# Molecular recognition of an ASCH domain by a minibinder

The target was an ASCH domain-containing protein from the Terrabacteria group.

Target sequence: MNQPAHIEAYWQAFLQQHPESILYETFQFAGGGAIGDTLGALVVAGTKTATCSAYDLYEKEGDALPQVGHYSIVLNSREEVLALIQTTHVEIVPFNEVSEEFALAEGEGDYEDWWEGHVRFFSQLLPQYDVPYREDMLVVCERFRVVQ

Starting minibinder sequence: MSEEERLRRAAEELRRRLEELRAAGASPEEITDAIFEIAYQHLGPAEGFAAAIQIVNDPDGIGDVELPPLDDAVKDVAQERFRRAWRHPD

This is the structural model for those sequences.
């Protein structure tokens, strides 16, 4: 894990006070940039408490699934820490069975906005991995809380 | 405002902004940031992010506005950001 020194120091300070904590990842929403900053600000504000990803890409990327109780660090576009979050719920469901309540927890509009945006995102992304887009494909629905 | 009108306004702003950035010698990262930011400002987080990637892949397909072609370096930066977004797209 090649972290800037200040991010590693941030985690080590938390770990010193919470020694059994597991860091899952550090990340910027939306791949970074201004969109990532805006989405990270929604997390800090408490209006964004969920995130959603395509299940099949975890194997393609060689990444572990998120686990309840693990922590993640949300960064802005300058790699400054915005928040420490903890995963509180993980559910793997068909994309077309994601609840309106979950979609609203992502903090960015109504269900129709959520659905249309994710359809466009997944249909463009998944073919790059030789994974077919399907409306009933599995998605990983993660909820989280801001710790600090 | 209708989604069609928002898309048209985004395309007009993108065309002007891309022309300015190229004239100023902006980096591929700066150009990519502008594309994503303008798409987000006009279309919102979920649709804006997806529209930005569609613009990068097919710049002729947005809003009946003809956008200038994008340099390969801009496409590469945008594609890397798009792939990085796979776990947390919004």
């Amino acid at each position: 894990m090649n972290q800037p020194a200040h991010i590693e120091a941030y985690w080590q300070a938390f770990l010193q006070q919470h020694p059994e904590s597991i860091l899952y990842e550090t990340f910027q929403f939306a791949g970074g940039g201004a969109i990532g900053d805006t989405l990270g600000a929604l997390v800090v504000a408490g209006t964004k408490t969920a995130t959603c990803s395509a299940y099949d890409l975890y194997e393609k990327e060689g990444d572990a699934l998120p686990q309840v109780g693990h922590y993640s660090i949300v960064l802005n576009s300058r790699e400054e820490v915005l928040a420490l979050i903890q995963t509180t719920h993980v559910e793997i469901v068909p994309f077309n069975e994601v609840s309106e309540e979950f979609a609203l927890a992502e903090g960015e509009g109504d269900y129709e906005d959520w659905w249309e945006g994710h359809v466009r995102f997944f249909s463009q992304l998944l073919p790059q991995y030789d994974v077919p887009y399907r409306e009933d494909m599995l998605v990983v629905c993660e909820r989280f809380r801001v710790v600090q | 405002m209708s989604e069609e009108e928002r898309l048209r306004r985004a395309a007009e702003e993108l065309r002007r902004r891309l022309e300015e950035l190229r004239a100023a010698g902006a980096s591929p990262e700066e150009i990519t940031d502008a594309i994503f930011e303008i798409a987000y400002q006009h279309l919102g987080p979920a649709e804006g992010f997806a529209a930005a990637i569609q613009i990068v892949n097919d710049p002729d397909g947005i809003g009946d506005v003809e956008l200038p072609p994008l340099d390969d370096a801009v496409k590469d930066v945008a594609q890397e950001r798009f792939r990085r977004a796979w776990r947390h797209p919004d």

All structures and binding outcomes here were computed predictions, not measurements.

## The binder's tail and neighboring helices

The first design swapped W to M at position 86, H to N at position 88 and D to Y at position 90. Its predicted affinity sank below that of the starting binder, which remained the current lead. In helix 4, M86 kept the target's L57 but traded Y58, E61 and D63 for L125 and L126. In the tail, N88 retained hydrogen bonds to the target's E25 and A30 but lost F29 and T51, while Y90 lost the bond to target H118. Smaller side chains at 86 and 88 may have filled their sites less well.

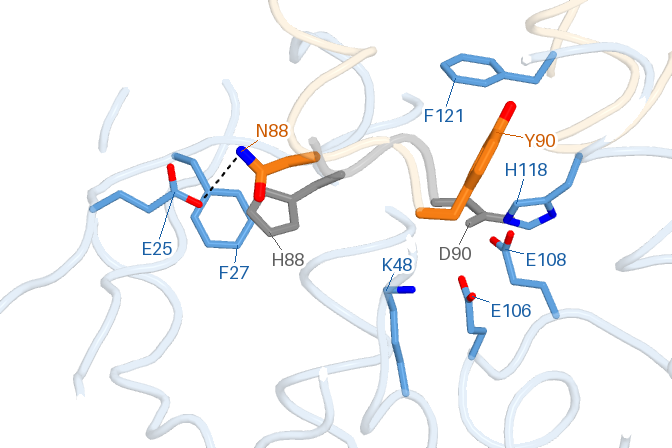
The swaps to Y90 and N88, with old side chains gray, new ones orange and target residues, including E25, F27 and H118, blue. In every panel, a dashed line is a polar contact in that particular model; the text goes by what most predictions agree on, which may be fewer bonds.

The next design swapped F to L at position 36, E to N at position 47, Q to K at position 79 and D to Q at position 90. The computed verdict on binding was neutral. N47 and Q90 replaced repulsion from target acids with hydrogen bonds to the target's G117 backbone and E108. However, binder F82 lost its grip on target F121, Q124 and L125, perhaps cancelling the benefit.

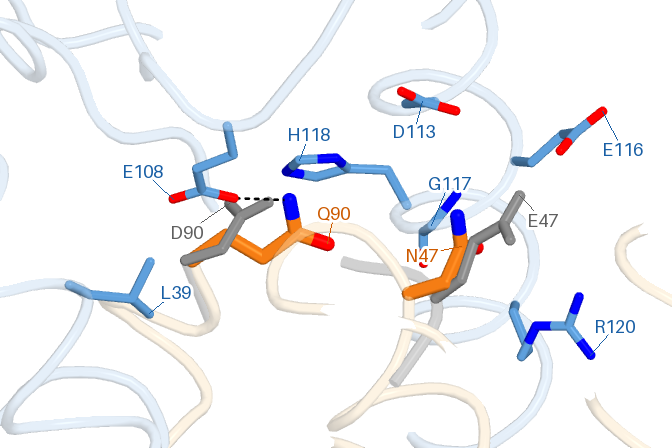
The swaps to Q90 and N47, near target E108, D113 and G117.

With P to K at position 45, R to P at position 87, P to Q at position 89 and D to S at position 90, the binder was predicted to bind far less readily. P87 gave up the arginine's contacts with target Y24, E25, Y58 and D63, and binder R84 let go of target G31. Moving the rigid proline may have redirected the tail, outweighing new hydrogen bonds from Q89 and S90.

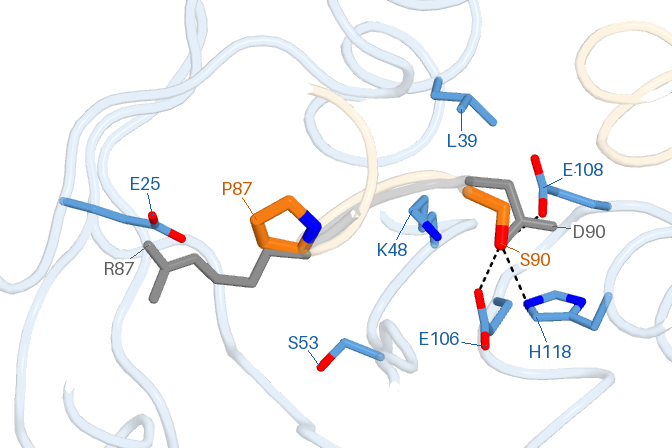
The swaps to S90 and P87, near target E25, S53 and E106.

A design swapping Q to K at position 79, W to F at position 86 and D to Q at position 90 was modelled as a much weaker binder than the current lead. K79 lost the target's Q128, F86 its D63 and Q90 its T51. Because K79 and Q90 had been tolerated together earlier, suspicion fell on the smaller ring at 86, although that swap was not isolated.

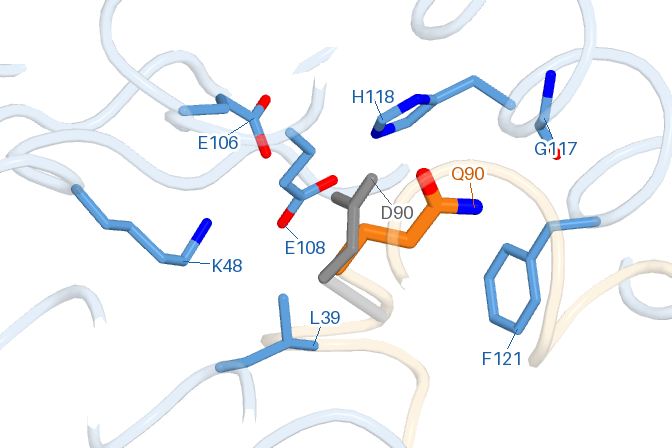
The swap to Q90, near target K48, G117 and H118.

With R to Y at position 81 and R to K at position 84 in place, the binder was expected to bind worse. Both arginines had rested against target G31, and R84 had hydrogen-bonded to its backbone. Their replacements only grazed it. Glycine offers nothing but backbone, which arginine's reach and hydrogen-bond donors may have suited.

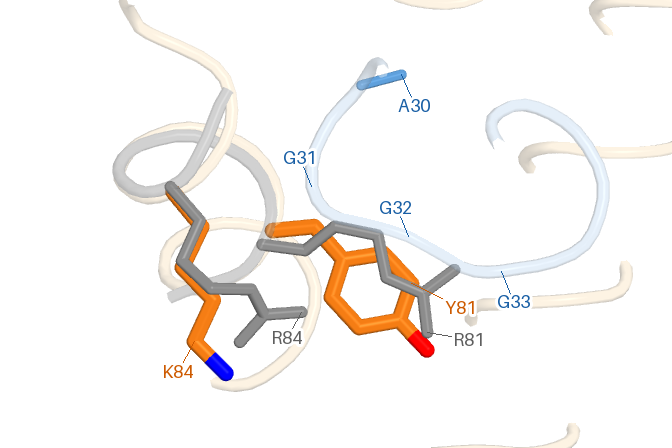
The swaps to Y81 and K84, near target A30, G31 and G32.

Another design swapped W to R at position 86, H to R at position 88, P to E at position 89 and D to Q at position 90. Its predicted affinity fell far below the current lead's. No reliable bound arrangement emerged, so new contacts could not be read. Charges had replaced three rings that lay against target residues such as Y58, F27 and F121, plausibly a poor match for those aromatic surfaces.

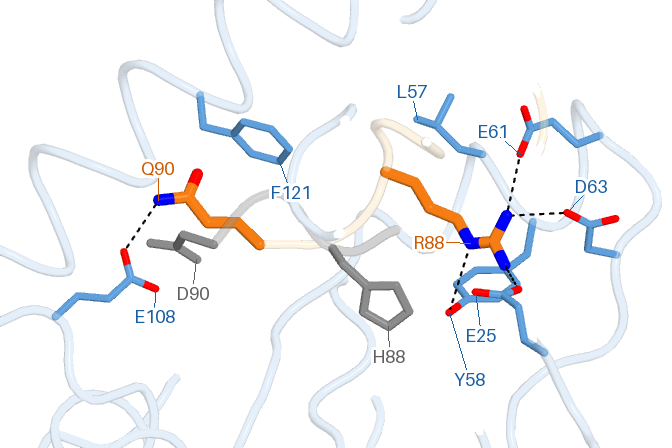
The swaps to Q90 and R88, with target E25, Y58 and F121.

For P to H at position 45, E to Y at position 47, H to W at position 88 and D to N at position 90, the computed effect on binding was neutral. W88 kept the target's F27 and F29 and also reached Y24, S72 and I85. H45 bonded to target E108, Y47 lay along the target helix at E116, and N90 removed a repelling charge. The contacts did not explain why no gain followed.

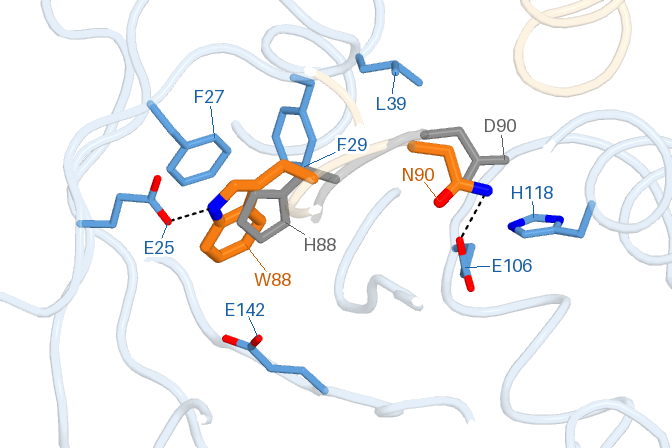
The swaps to W88 and N90, near target F27, F29 and H118.

After swaps of A to R at position 85 and P to E at position 89, the binder was predicted to engage the target far less readily. Both original residues had nestled against target F121, with A85 also touching target A30. The variant could not be placed with confidence, suggesting that this nonpolar spot accommodated charged side chains poorly.

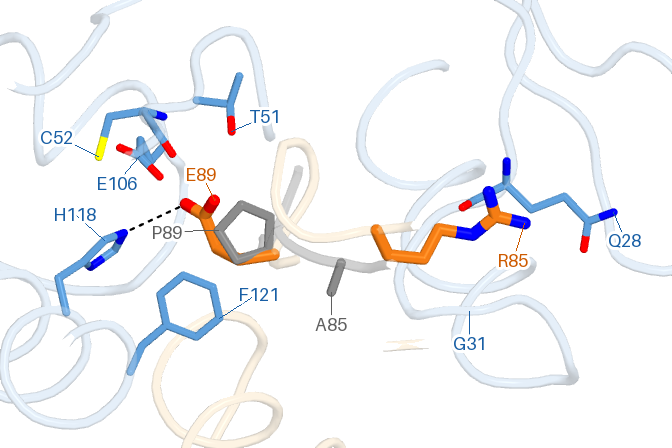
The swaps to E89 and R85, with target G31, H118 and F121.

The design swapping F to H at position 82 and D to Y at position 90 was modelled as about equal to the current lead. H82 preserved the contacts with target F121, Q124 and L125 and bonded to target Q128, while binder Q79 lost its own bond there. Y90 lay against target E108 and H118. One flat ring apparently could stand in for another at 82.

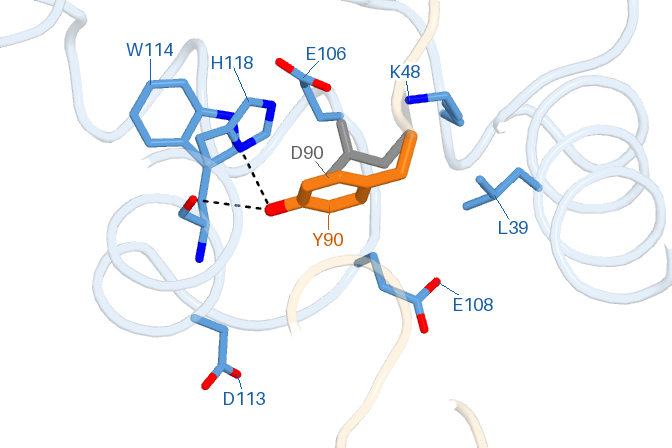
The swap to Y90, near target K48, E108 and H118.

## The binder's middle loop, helix 4 and tail

With A to F at position 46 and R to L at position 81, the binder was expected to bind worse. F46 leaned on target E108, which alanine had only brushed, and L81 still met target G31. Elsewhere, H88 lost its bond to target T51 and D90 its contact with target L39, so the cost may have been indirect.

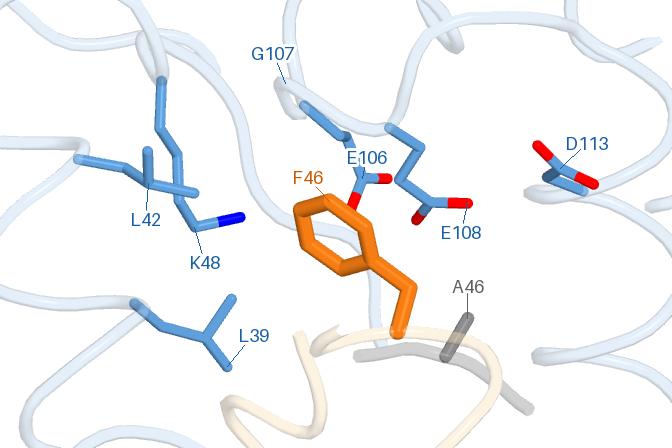
The swap to F46, near target L39, E108 and D113.

Swapping F to I at position 36, W to E at position 86 and R to T at position 87 sent predicted affinity far below the current lead's. I36 still touched target I35, but E86 brought a negative charge beside target E61 and D63. T87 kept only target Y58, forfeiting the salt bridges. Repulsion and reduced packing probably compounded each other.

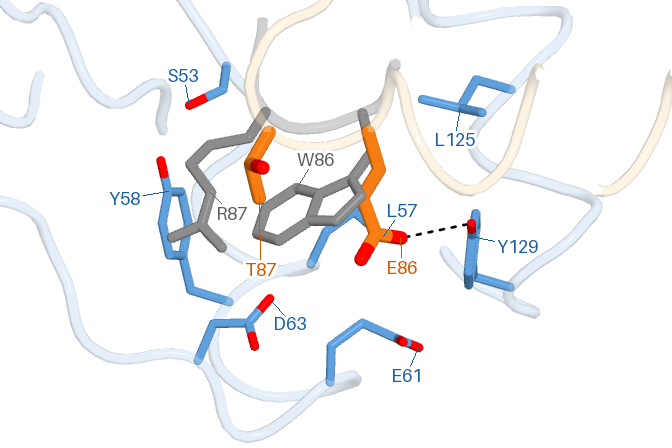
The swaps to E86 and T87, near target Y58, E61 and D63.

For R to Y at position 87 and H to S at position 88, the computed verdict was strongly unfavorable. The complex was too uncertain to yield contacts. Serine was likely too small to cover target F27 and F29 as histidine had, though the loss of the arginine beside target Y24 and Y58 could also have mattered.

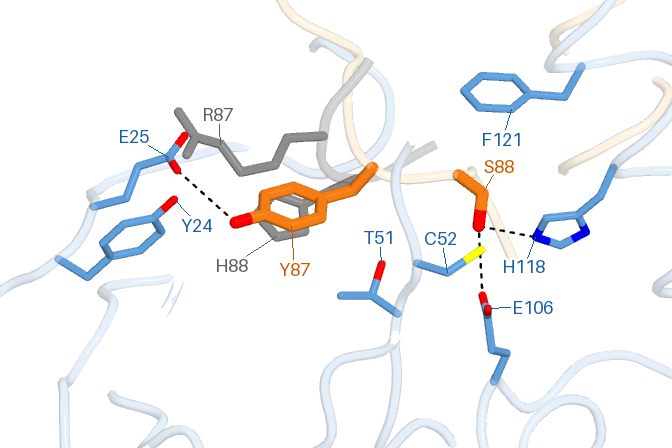
The swaps to Y87 and S88, with target Y24, E25 and T51.

Given P to L at position 45, E to A at position 47 and H to Y at position 88, the binder was predicted to bind more readily, and it became the current lead. L45 kept the contacts with target L39 and E108, while A47 removed an acid near target D113 and E116. Y88 lost histidine's side-chain hydrogen bonds but held a larger ring against target F27 and F29. Charge relief and aromatic packing may both have contributed.

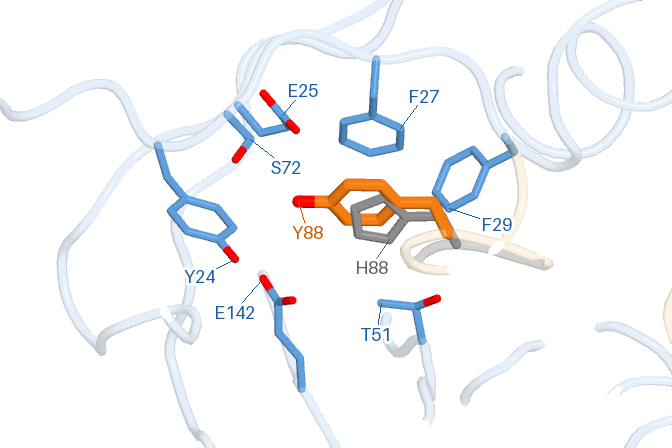
The swap to Y88, near target E25, F27, F29 and T51.

Against this new lead, a design swapping Y to W at position 40, F to S at position 82 and A to K at position 85 was modelled as much the weaker binder. It had no dependable placement. Y40 had covered target I35 and T38, while F82 and A85 had both met target F121. Removing a ring and adding a charge there plausibly disrupted a nonpolar cluster.

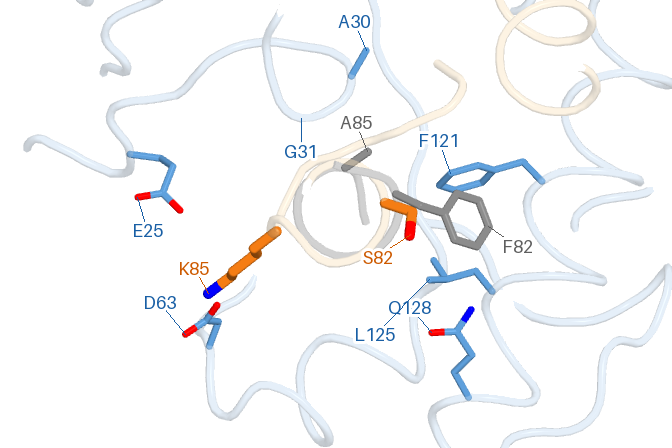
The swaps to K85 and S82, laid onto the earlier design's pose, with target A30, F121 and L125.

With F to L at position 49, A to W at position 51, R to Y at position 83 and Y to M at position 88, binding was expected to be far worse. M88 left target F27 and F29 for target L57, and both L49 and F82 of the binder lost target F121. Y83 found target Y129, while W51 hardly reached the target. The binder appeared to have shifted off its aromatic footholds.

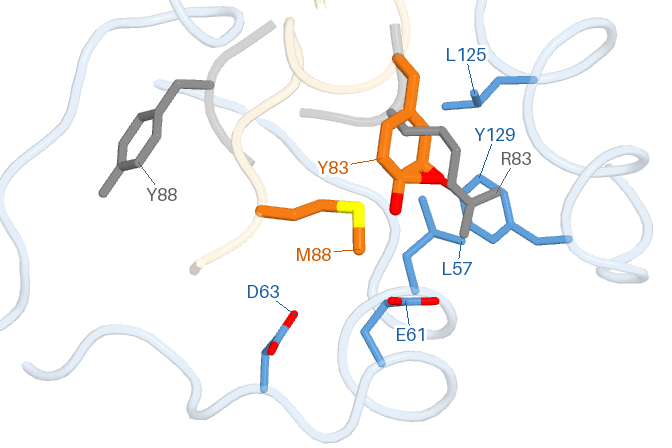
The swaps to M88 and Y83, with the old binder laid onto the new pose, near target L57 and Y129.

## The target's acidic patches and the surface around F121

Swapping Q to K at position 79 and R to E at position 87 left predicted affinity level with the current lead, which was retained. K79 made no lasting contact, where glutamine had only skimmed target Q128. E87 turned salt bridges with target E25 and D63 into repulsion, yet stayed against target Y24 and Y58 and bonded to Y24. Packing at 87 therefore seemed to matter more than charge.

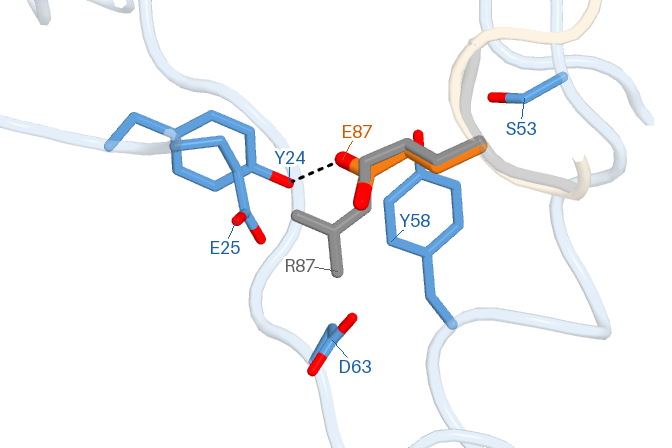
The swap to E87, near target Y24, E25, Y58 and D63.

For P to M at position 89 and D to E at position 90, the computed verdict was favorable, and both swaps were carried forward. M89 kept target F121, reached target H118 and formed a backbone hydrogen bond with target A30. E90 preserved the backbone bonds to target K48 and T51 and rested on H118, though still near the target's acidic E106 and E108. The longer side chains may have filled the site more completely.

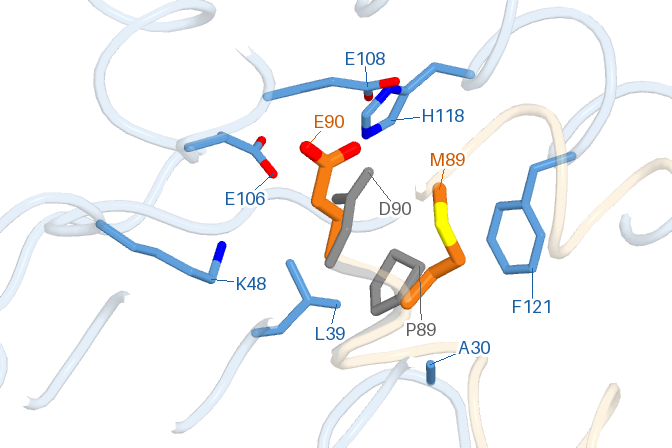
The swaps to E90 and M89, near target A30, H118 and F121.

After swaps of F to W at position 36, L to S at position 45, F to V at position 49 and A to T at position 50, the binder was predicted to bind more readily and became the current lead. W36, S45 and T50 gained hydrogen bonds to the target's A30 backbone, E108 and F121 backbone, respectively. The smaller V49 still met target A30, I35 and F121. Adding donors while keeping most packing likely helped, though no swap was tested alone.

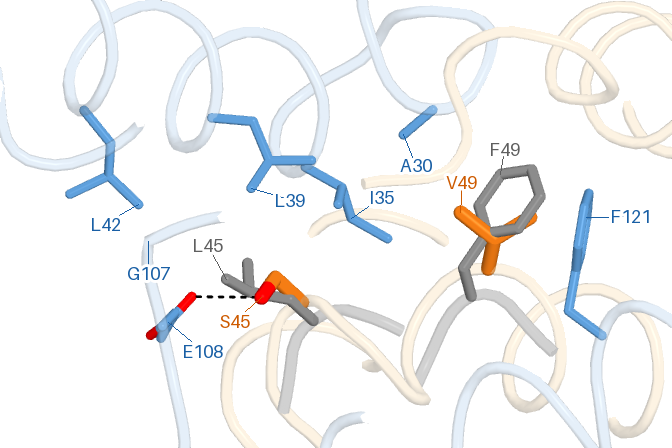
The swaps to S45 and V49, near target I35, E108 and F121.

A design swapping R to Q at position 81, F to H at position 82, R to E at position 83 and R to I at position 84 was modelled as a far weaker binder than the current lead. No trustworthy complex resulted. Since H82 had been tolerated before, losing the arginines seemed the likelier cause, particularly R81 and R84, which had held target G31.

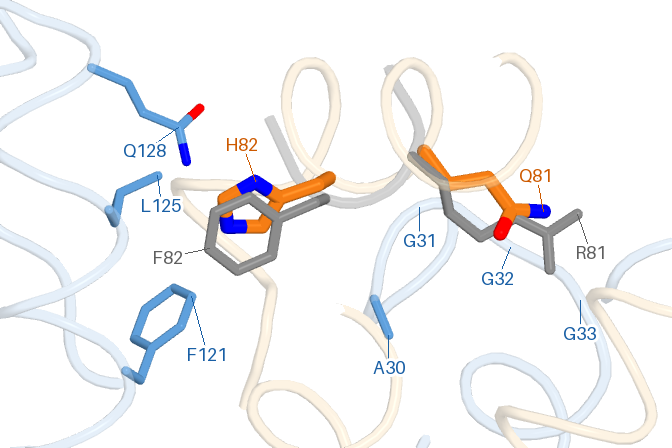
The swaps to H82 and Q81, with target G31, F121 and L125.

## The whole interface

The best design carried W36, S45, A47, V49, T50, Y88, M89 and E90, and was predicted to bind far better than the start, with a confidently modelled interface.

Final sequence: MSEEERLRRAAEELRRRLEELRAAGASPEEITDAIWEIAYQHLGSAAGVTAAIQIVNDPDGIGDVELPPLDDAVKDVAQERFRRAWRYME

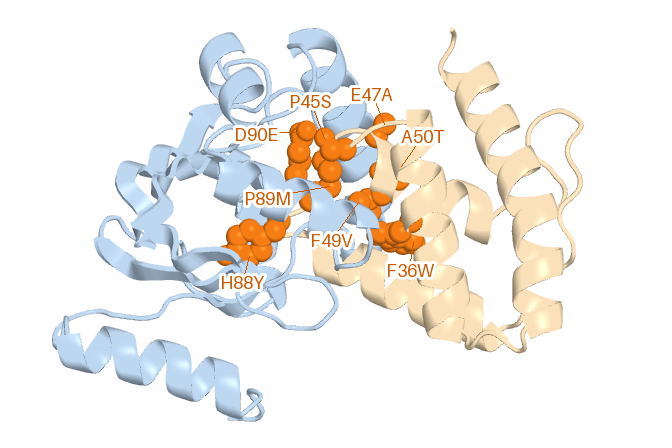
The final complex, with the target pale blue, the binder pale orange and side chains that differ from the start as orange spheres.

The predictions favored an interface carried by the binder's helix 4 and tail, though grouped swaps left each preference an inference. They favored tryptophan at 86 against target L57 and Y58, and an aromatic ring at 88 against target F27 and F29. Around target F121, they favored a ring at 82, alanine at 85 and nonpolar residues at 49 and 89. Arginines at 81 and 84 suited target G31, while position 87 accepted either charge on a side chain that reached target Y24 and Y58.

Elsewhere, the predictions favored hydrogen-bond donors at binder positions 36, 45 and 50, an uncharged residue at 47, and glutamate at the otherwise tolerant position 90. They disfavored designs that put charges at 85, 86 or 89, removed the ring at 82 or 88, shrank W86, placed proline at 87 or replaced R81 and R84.